Biochemist: The target is a cupin domain-containing protein from Candidatus Rokubacteria bacterium: MRIRVKDHVKLQADRMARIALATTERAQLDLYCVAPGQAQRPHTHGNQDKIYYVLEGQGRFTVGAETQTLEAGDATVARAGVEHGLLNEGAAPLLVLVVVTPPPPHA

The starting nanobody, numbered sequentially along its chain, is: QVQLQESGGGLVQPGGSLRLSCAASGSIFIIHIMGWYRQAPGKQRELVAAINIGEETSYADSVKGRFTISRDNAKNTVYLQMNSLKPEDTAVYYCTAFDLRKFALYWGQGTQVTVSS

Folding the sequences together gives this model.
Amino acid sequence: MRIRVKDHVKLQADRMARIALATTERAQLDLYCVAPGQAQRPHTHGNQDKIYYVLEGQGRFTVGAETQTLEAGDATVARAGVEHGLLNEGAAPLLVLVVVTPPPPHA
Amino acid sequence: QVQLQESGGGLVQPGGSLRLSCAASGSIFIIHIMGWYRQAPGKQRELVAAINIGEETSYADSVKGRFTISRDNAKNTVYLQMNSLKPEDTAVYYCTAFDLRKFALYWGQGTQVTVSS
Repeated sequence: MRIRVKDHVKLQADRMARIALATTERAQLDLYCVAPGQAQRPHTHGNQDKIYYVLEGQGRFTVGAETQTLEAGDATVARAGVEHGLLNEGAAPLLVLVVVTPPPPHA
Repeated sequence: QVQLQESGGGLVQPGGSLRLSCAASGSIFIIHIMGWYRQAPGKQRELVAAINIGEETSYADSVKGRFTISRDNAKNTVYLQMNSLKPEDTAVYYCTAFDLRKFALYWGQGTQVTVSS
């Protein structure tokens, strides 16, 4: 099954948009759509790795002790237990493909 | 390039209403999302409301139930009806238009809204 990621792009006013594109027993694929000024506050997951891949735009990513500006084509990994977050300080939306493994607890 | 022109700002008493308008002009392909940001003194710019081409809307929690965004796709114009205005709504309001195909977000110059007795 093909997923056309850009068909799912949306912006939300109350918080950055997080869109579940696919979920398996072992992983969840998300799209983050981060409007200018929006953030994912630094946090940890004790049992999940999180992989960020920037599709478009740029953002300031914090992973553990590192804070780096990532742009389209860049990736970073937050292993289980490592604090991580992101902030869009730019004037354009930031689109990030995100894989979490294992998937988050069901709602 | 796309130019955005806001209108409708001003001074209003608490409880009052204003209607903001913003027209997009210039080299326009497809405007996927139009929206309104605001920036209050001493605060960061925040997205207040957004509307996509299919007219799905999103609102900041602080304005839900009081503000209504709408768009006229034929005119490439977005509106923000602001009711039950509070002093906390005082800010410069910026119109935005997002062209997903060009991956470009355009900004208006802003219009002042002041809610004061």

Structural biologist: Every structure and binding outcome we discuss is computed rather than measured.

Biochemist: The first step is S58->L, in the binder's CDR2. What happens?

Structural biologist: Predicted affinity is lower, so S58 stays. Neither the starting design nor the variant can be placed reliably on the target, which leaves no contacts to explain the difference.

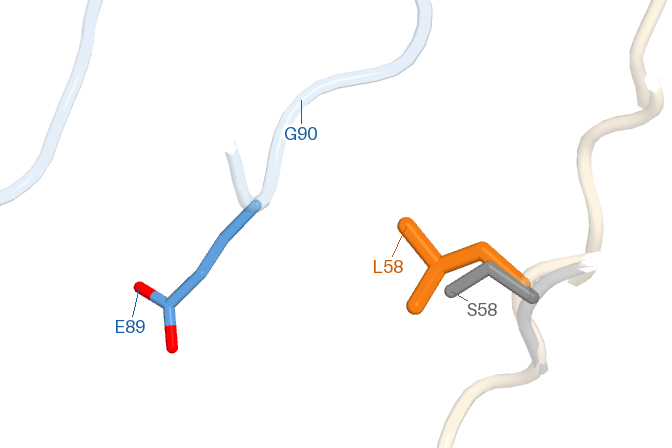
S58->L, with the old binder laid onto the new pose, showing the old side chain in gray, the new one in orange and target E89 and G90 in blue. In every panel, a dashed line is a polar contact in that particular model; some don't hold up in repeat predictions, and the text doesn't count them.

Biochemist: What about I53->P, in the same loop?

Structural biologist: Predicted affinity is much higher, and this becomes the best design so far. The binder now has a defined pose, although P53 makes no consistent contact with the target. Proline restricts the backbone, so it may favor a CDR2 shape that suits the site.

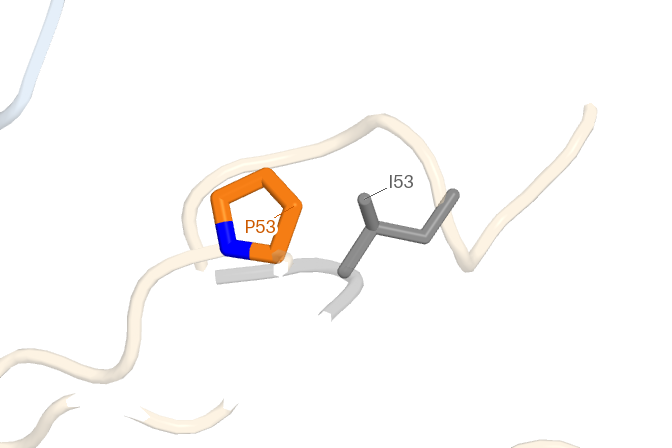
I53->P, with no target residue close enough to be drawn.

Biochemist: With P53 in place, how does S58->L fare?

Structural biologist: It is predicted to be very damaging. Binder S58 lies against target Q12 and hydrogen-bonds to the backbone of A13, whereas the leucine variant has no reliable pose. Leucine is larger and lacks a hydroxyl, which probably makes it a poor fit so near the target's backbone.

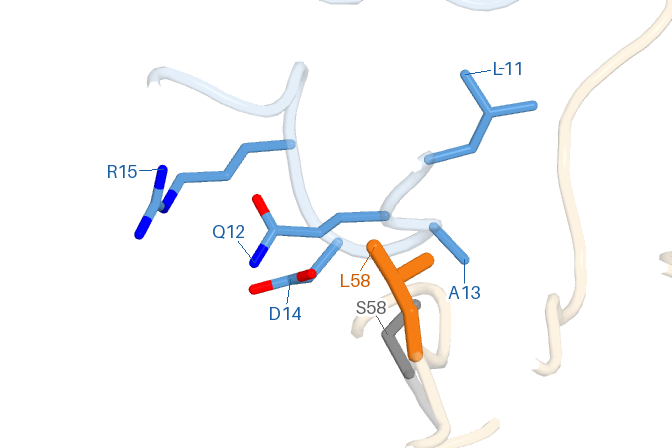
S58->L, laid onto the earlier design's pose, beside target Q12, A13 and D14.

Biochemist: And F103->I, in CDR3?

Structural biologist: Predicted affinity is about the same, and F103 stays. The ring rests against target E56 and L95, while isoleucine meets K6, V9 and L95. Elsewhere, binder F98 gains contact with target V9, and binder N52 loses its hydrogen bond to the target's L11 backbone. These changes may roughly cancel.

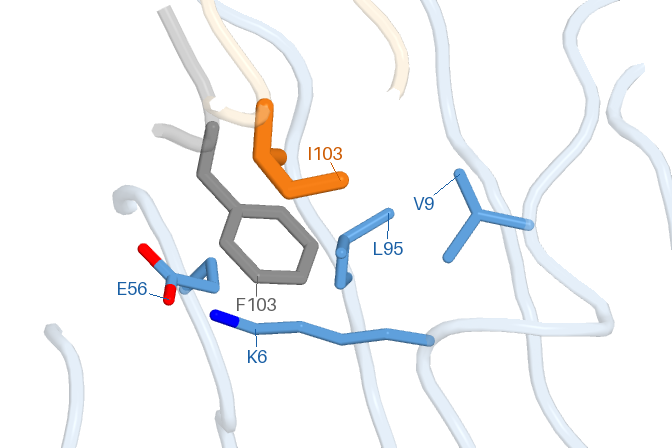
F103->I, with target K6, V9, E56 and L95.

Biochemist: What does I33->Y/L100->F do, across CDR1 and CDR3?

Structural biologist: The pair is predicted to be severely damaging. Beforehand, binder I33 touches target K10 and L11, and binder L100 touches V9. Afterward the pose is uncertain. The aromatic rings may be too bulky here, but neither substitution can be blamed individually.

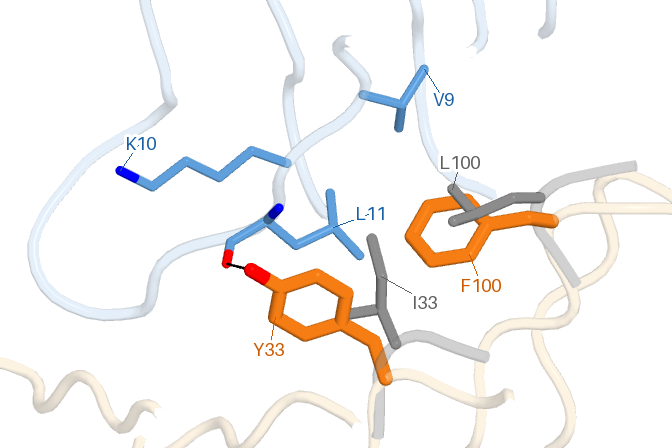
I33->Y/L100->F, with target V9, K10 and L11.

Biochemist: How about introducing charges with S58->K/L100->E?

Structural biologist: Predicted affinity is far lower, again without a dependable pose. Lysine replaces the small serine that bonds to the target's A13 backbone, and glutamate puts a charge where leucine meets the target's nonpolar V9. Either change, or both, could be responsible.

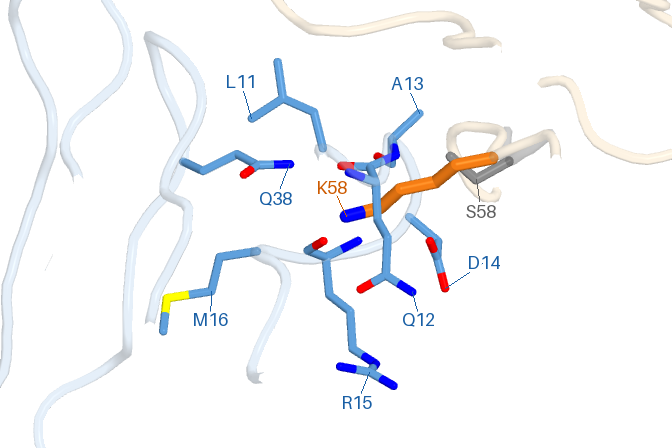
S58->K, laid onto the earlier design's pose, with target residues including Q12, A13, D14 and R15.

Biochemist: The next step is Y59->F/F98->W, in CDR2 and CDR3. What is the result?

Structural biologist: It is predicted to be advantageous, and both substitutions are carried forward. Binder F98 touches target P93, while the larger tryptophan spans a hydrophobic patch of V9, L11, P93 and L95. Binder Y59 shares a backbone hydrogen bond with target D14, but F59 only grazes A13 and D14.

In the binder's framework, Y37 gains a hydrogen bond to the target's P36 backbone and K64 forms a salt bridge with target D14, though binder D61 also brings its negative charge near D14. With both substitutions arriving together, the credit cannot be assigned to either.

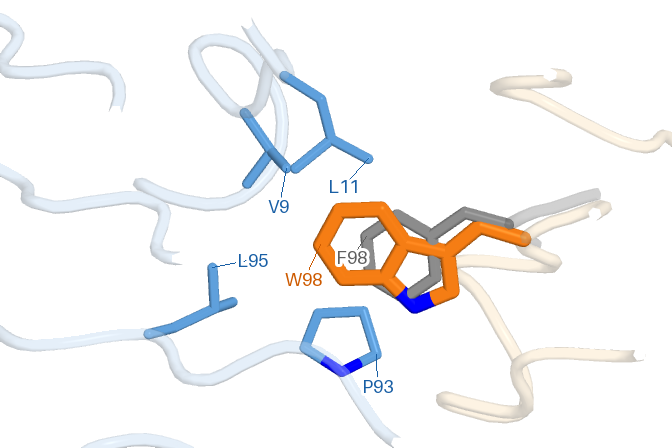
F98->W, with target V9, L11, P93 and L95.

Biochemist: What follows from L105->F, further along CDR3?

Structural biologist: Predicted affinity is much higher, making this the best design so far. Leucine contacts target P36 and P93, and phenylalanine keeps those contacts while adding A92. Aromatic rings sit well against prolines, so it plausibly covers this surface better. Binder A50 also comes against target L11, and the backbone of binder L100 gains a hydrogen bond to target K6.

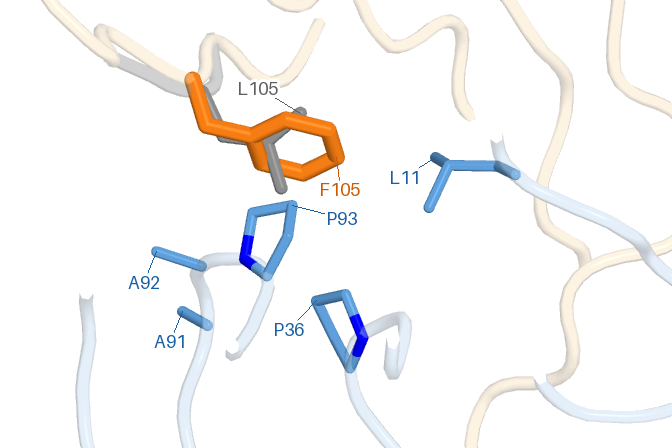
L105->F, with target L11, P36, A91, A92 and P93.

Biochemist: On that design, what does F103->L do?

Structural biologist: It is predicted to be tolerated, with no clear gain, so F103 remains. The ring now touches target K6, E56 and L95. Leucine gives up L95, and the backbone bond from binder L100 to target K6 goes too, suggesting that neither contact is essential.

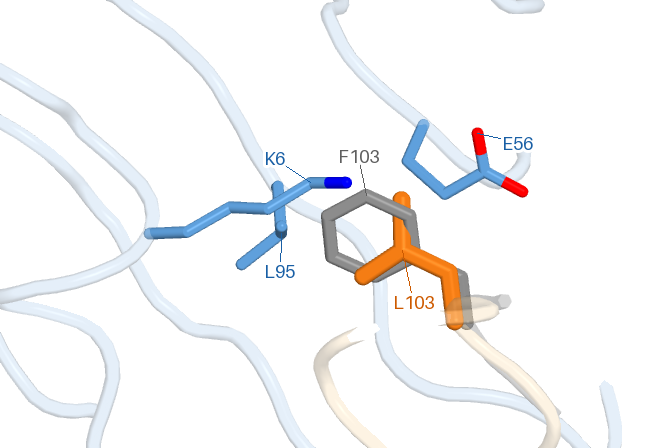
F103->L, with target K6, E56 and L95.

Biochemist: And F103->Y?

Structural biologist: Predicted affinity is essentially unchanged, and tyrosine is not adopted. It meets target K6, E56 and L95 just as phenylalanine does, and its hydroxyl appears to add little.

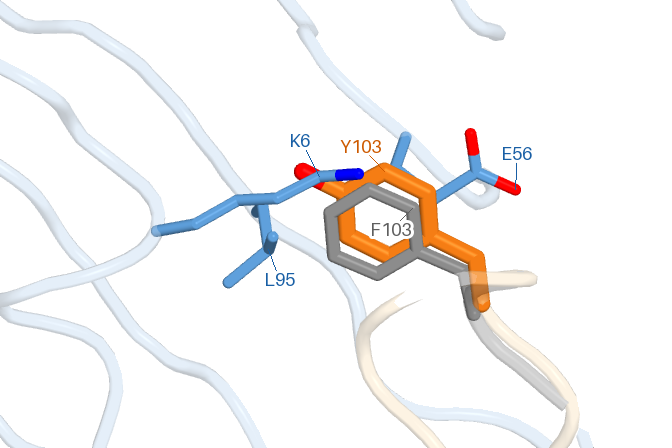
F103->Y, with target K6, E56 and L95.

Biochemist: Back in CDR1, how does I33->L compare?

Structural biologist: It is predicted to be highly damaging. In the best design so far, I33 lies against target V9, K10 and L11, and leucine loses V9. Binder A50 also parts from target L11, F105 from target P36, and the L100 backbone from target K6. The two side chains are isomers, so the position of the branch probably matters for how the whole binder sits.

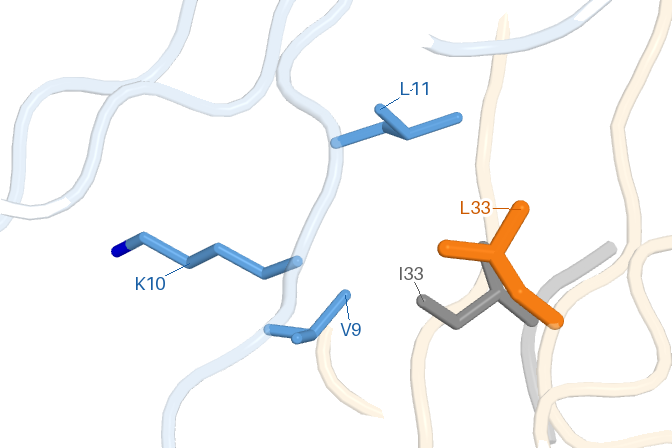
I33->L, with target V9, K10 and L11.

Biochemist: What about a polar residue there, I33->Q?

Structural biologist: Predicted affinity is lower, so I33 stays. Glutamine keeps target K10 and L11 and hydrogen-bonds to the L11 backbone, but it too misses V9. Binder W98 gains target K10, while binder A50 loses L11 and binder N52 loses both its K10 contact and its own bond to the L11 backbone. The new hydrogen bond seems merely to replace an existing one, at a cost in packing.

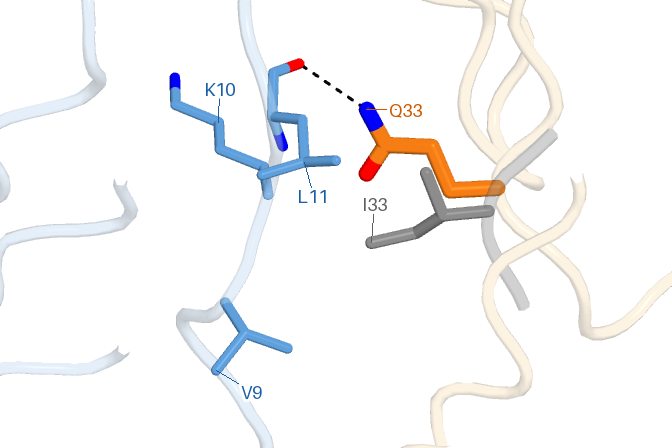
I33->Q, with target V9, K10 and L11.

Biochemist: How does W98->I/L100->W turn out, in CDR3?

Structural biologist: Predicted affinity is far lower, and the binder can no longer be placed with confidence. Binder W98 covers the hydrophobic patch, while L100 touches target V9 and bonds to K6 through its backbone. Isoleucine may fit the patch poorly, or tryptophan may crowd position 100, but this step cannot separate the two.

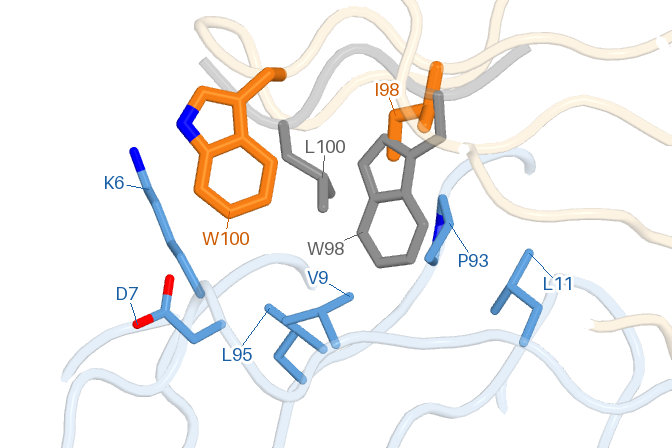
W98->I/L100->W, laid onto the earlier design's pose, with target K6, D7, V9, L11, P93 and L95.

Biochemist: And W98->L by itself?

Structural biologist: That is predicted to be tolerated, though W98 is retained. Leucine keeps target P93 but loses V9, L11 and L95, while binder F103 trades target K6 for P93. The contacts do not readily explain why so much lost packing costs so little. It cautions against crediting tryptophan alone for the earlier gain from Y59->F/F98->W.

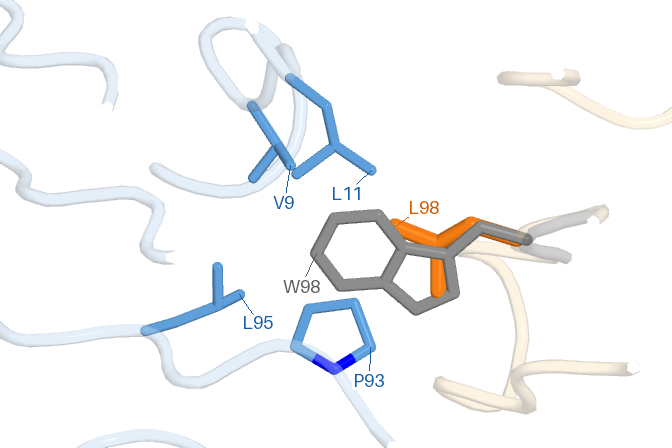
W98->L, with target V9, L11, P93 and L95.

Biochemist: What is the effect of S58->M, in CDR2?

Structural biologist: It is predicted to be very damaging. Serine at this stage touches target Q12 and hydrogen-bonds to both D14 and the A13 backbone. Methionine keeps only Q12, and the binder also loses the A50 contact with target L11 and the K64 salt bridge to target D14. Like the leucine result, this points to a need for a small hydrogen-bonding side chain.

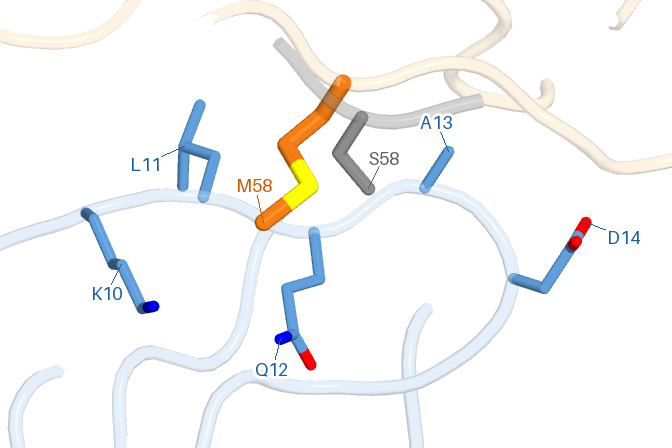
S58->M, with target K10, L11, Q12, A13 and D14.

Biochemist: How does the binder respond to F103->Q?

Structural biologist: Predicted affinity stays about level, and F103 is kept. Glutamine touches only target E56, giving up K6 and L95. Since aliphatic, aromatic and polar replacements all perform similarly, this side chain probably contributes little.

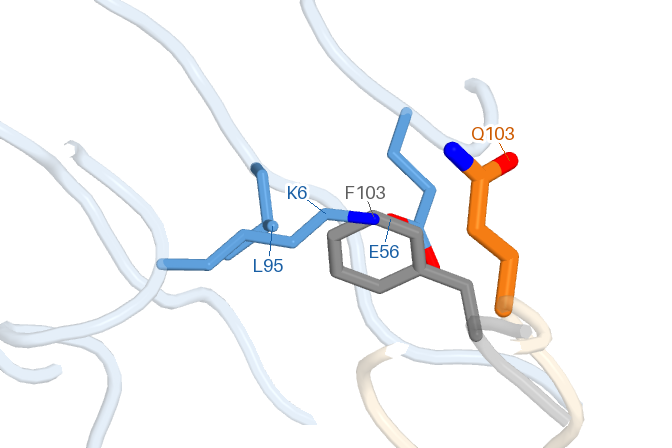
F103->Q, with target K6, E56 and L95.

Biochemist: What about N52->Y/W98->I, in CDR2 and CDR3?

Structural biologist: The combination is predicted to be severely damaging, and no trustworthy pose emerges. Tyrosine removes the small amide that lies against target K10 and bonds to the L11 backbone, while isoleucine replaces the ring over the hydrophobic patch. The tolerance of leucine at 98 might seem to implicate tyrosine, but isoleucine branches differently and is never tried there alone.

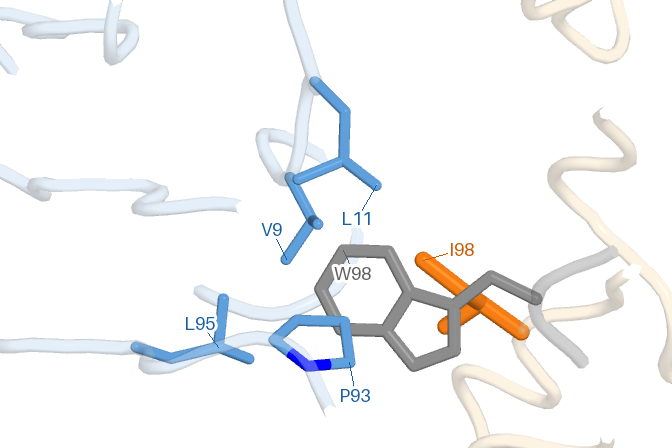
W98->I, with target V9, L11, P93 and L95.

Biochemist: And the single substitution N52->Q?

Structural biologist: Predicted affinity is lower, so N52 stays. Glutamine preserves the contact with target K10 and the bond to the L11 backbone. Further away, target D14 loses its salt bridge with binder K64, along with its presumably unfavorable closeness to binder D61. The longer side chain may shift the binder slightly, though the local contacts do not explain the drop.

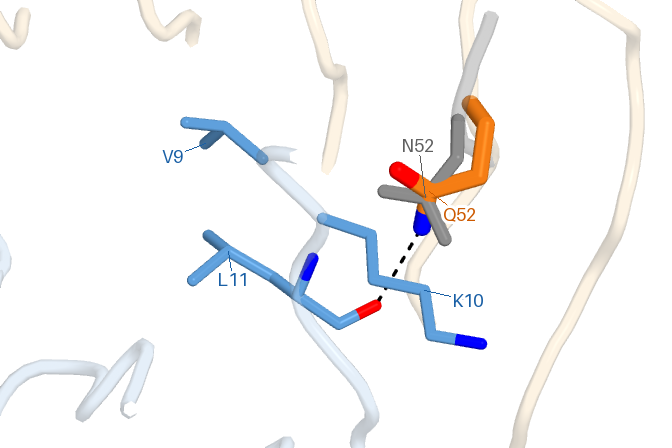
N52->Q, with target V9, K10 and L11.

Biochemist: Which design is best overall?

Structural biologist: It is the one carrying I53->P/Y59->F/F98->W/L105->F, with a confidently modelled interface and much higher predicted affinity than the start: QVQLQESGGGLVQPGGSLRLSCAASGSIFIIHIMGWYRQAPGKQRELVAAINPGEETSFADSVKGRFTISRDNAKNTVYLQMNSLKPEDTAVYYCTAWDLRKFAFYWGQGTQVTVSS

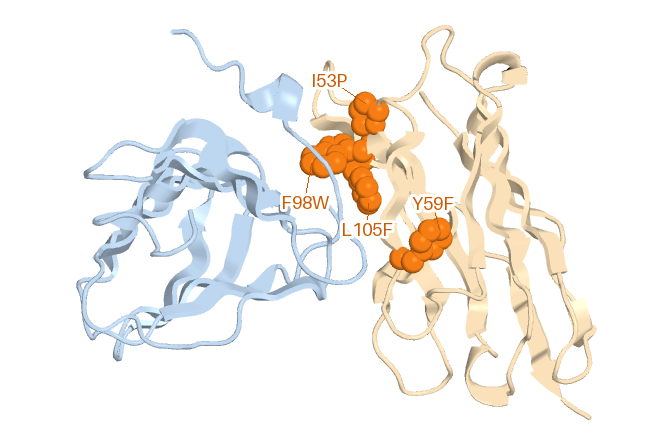
The whole final complex, with the target pale blue, the binder pale orange and the side chains that differ from the start as orange spheres.

Biochemist: So what does this target want from a binder?

Structural biologist: The predictions favor a close fit along the target loop from V9 to D14. On the binder, that means branched, nonpolar I33 against V9, K10 and L11, with short polar side chains at N52 and S58 bonding to the loop's backbone. Binder E56 and K64 form salt bridges with target K10 and D14, respectively, though neither is tested by substitution. Proline is strongly favored at binder position 53, probably for loop shape.

On the neighboring nonpolar surface, the predictions favor aromatic F105 against target P36, A92 and P93. Binder F59 and W98 are favored as a pair, although leucine serves about as well at 98, and position 103 accepts varied side chains.

They argue against larger side chains at 52 or 58 and against reshaping I33, even to leucine. Aromatic or acidic residues at 100 and isoleucine at 98 are also best avoided, with less certainty, because their predicted damage comes only from paired substitutions.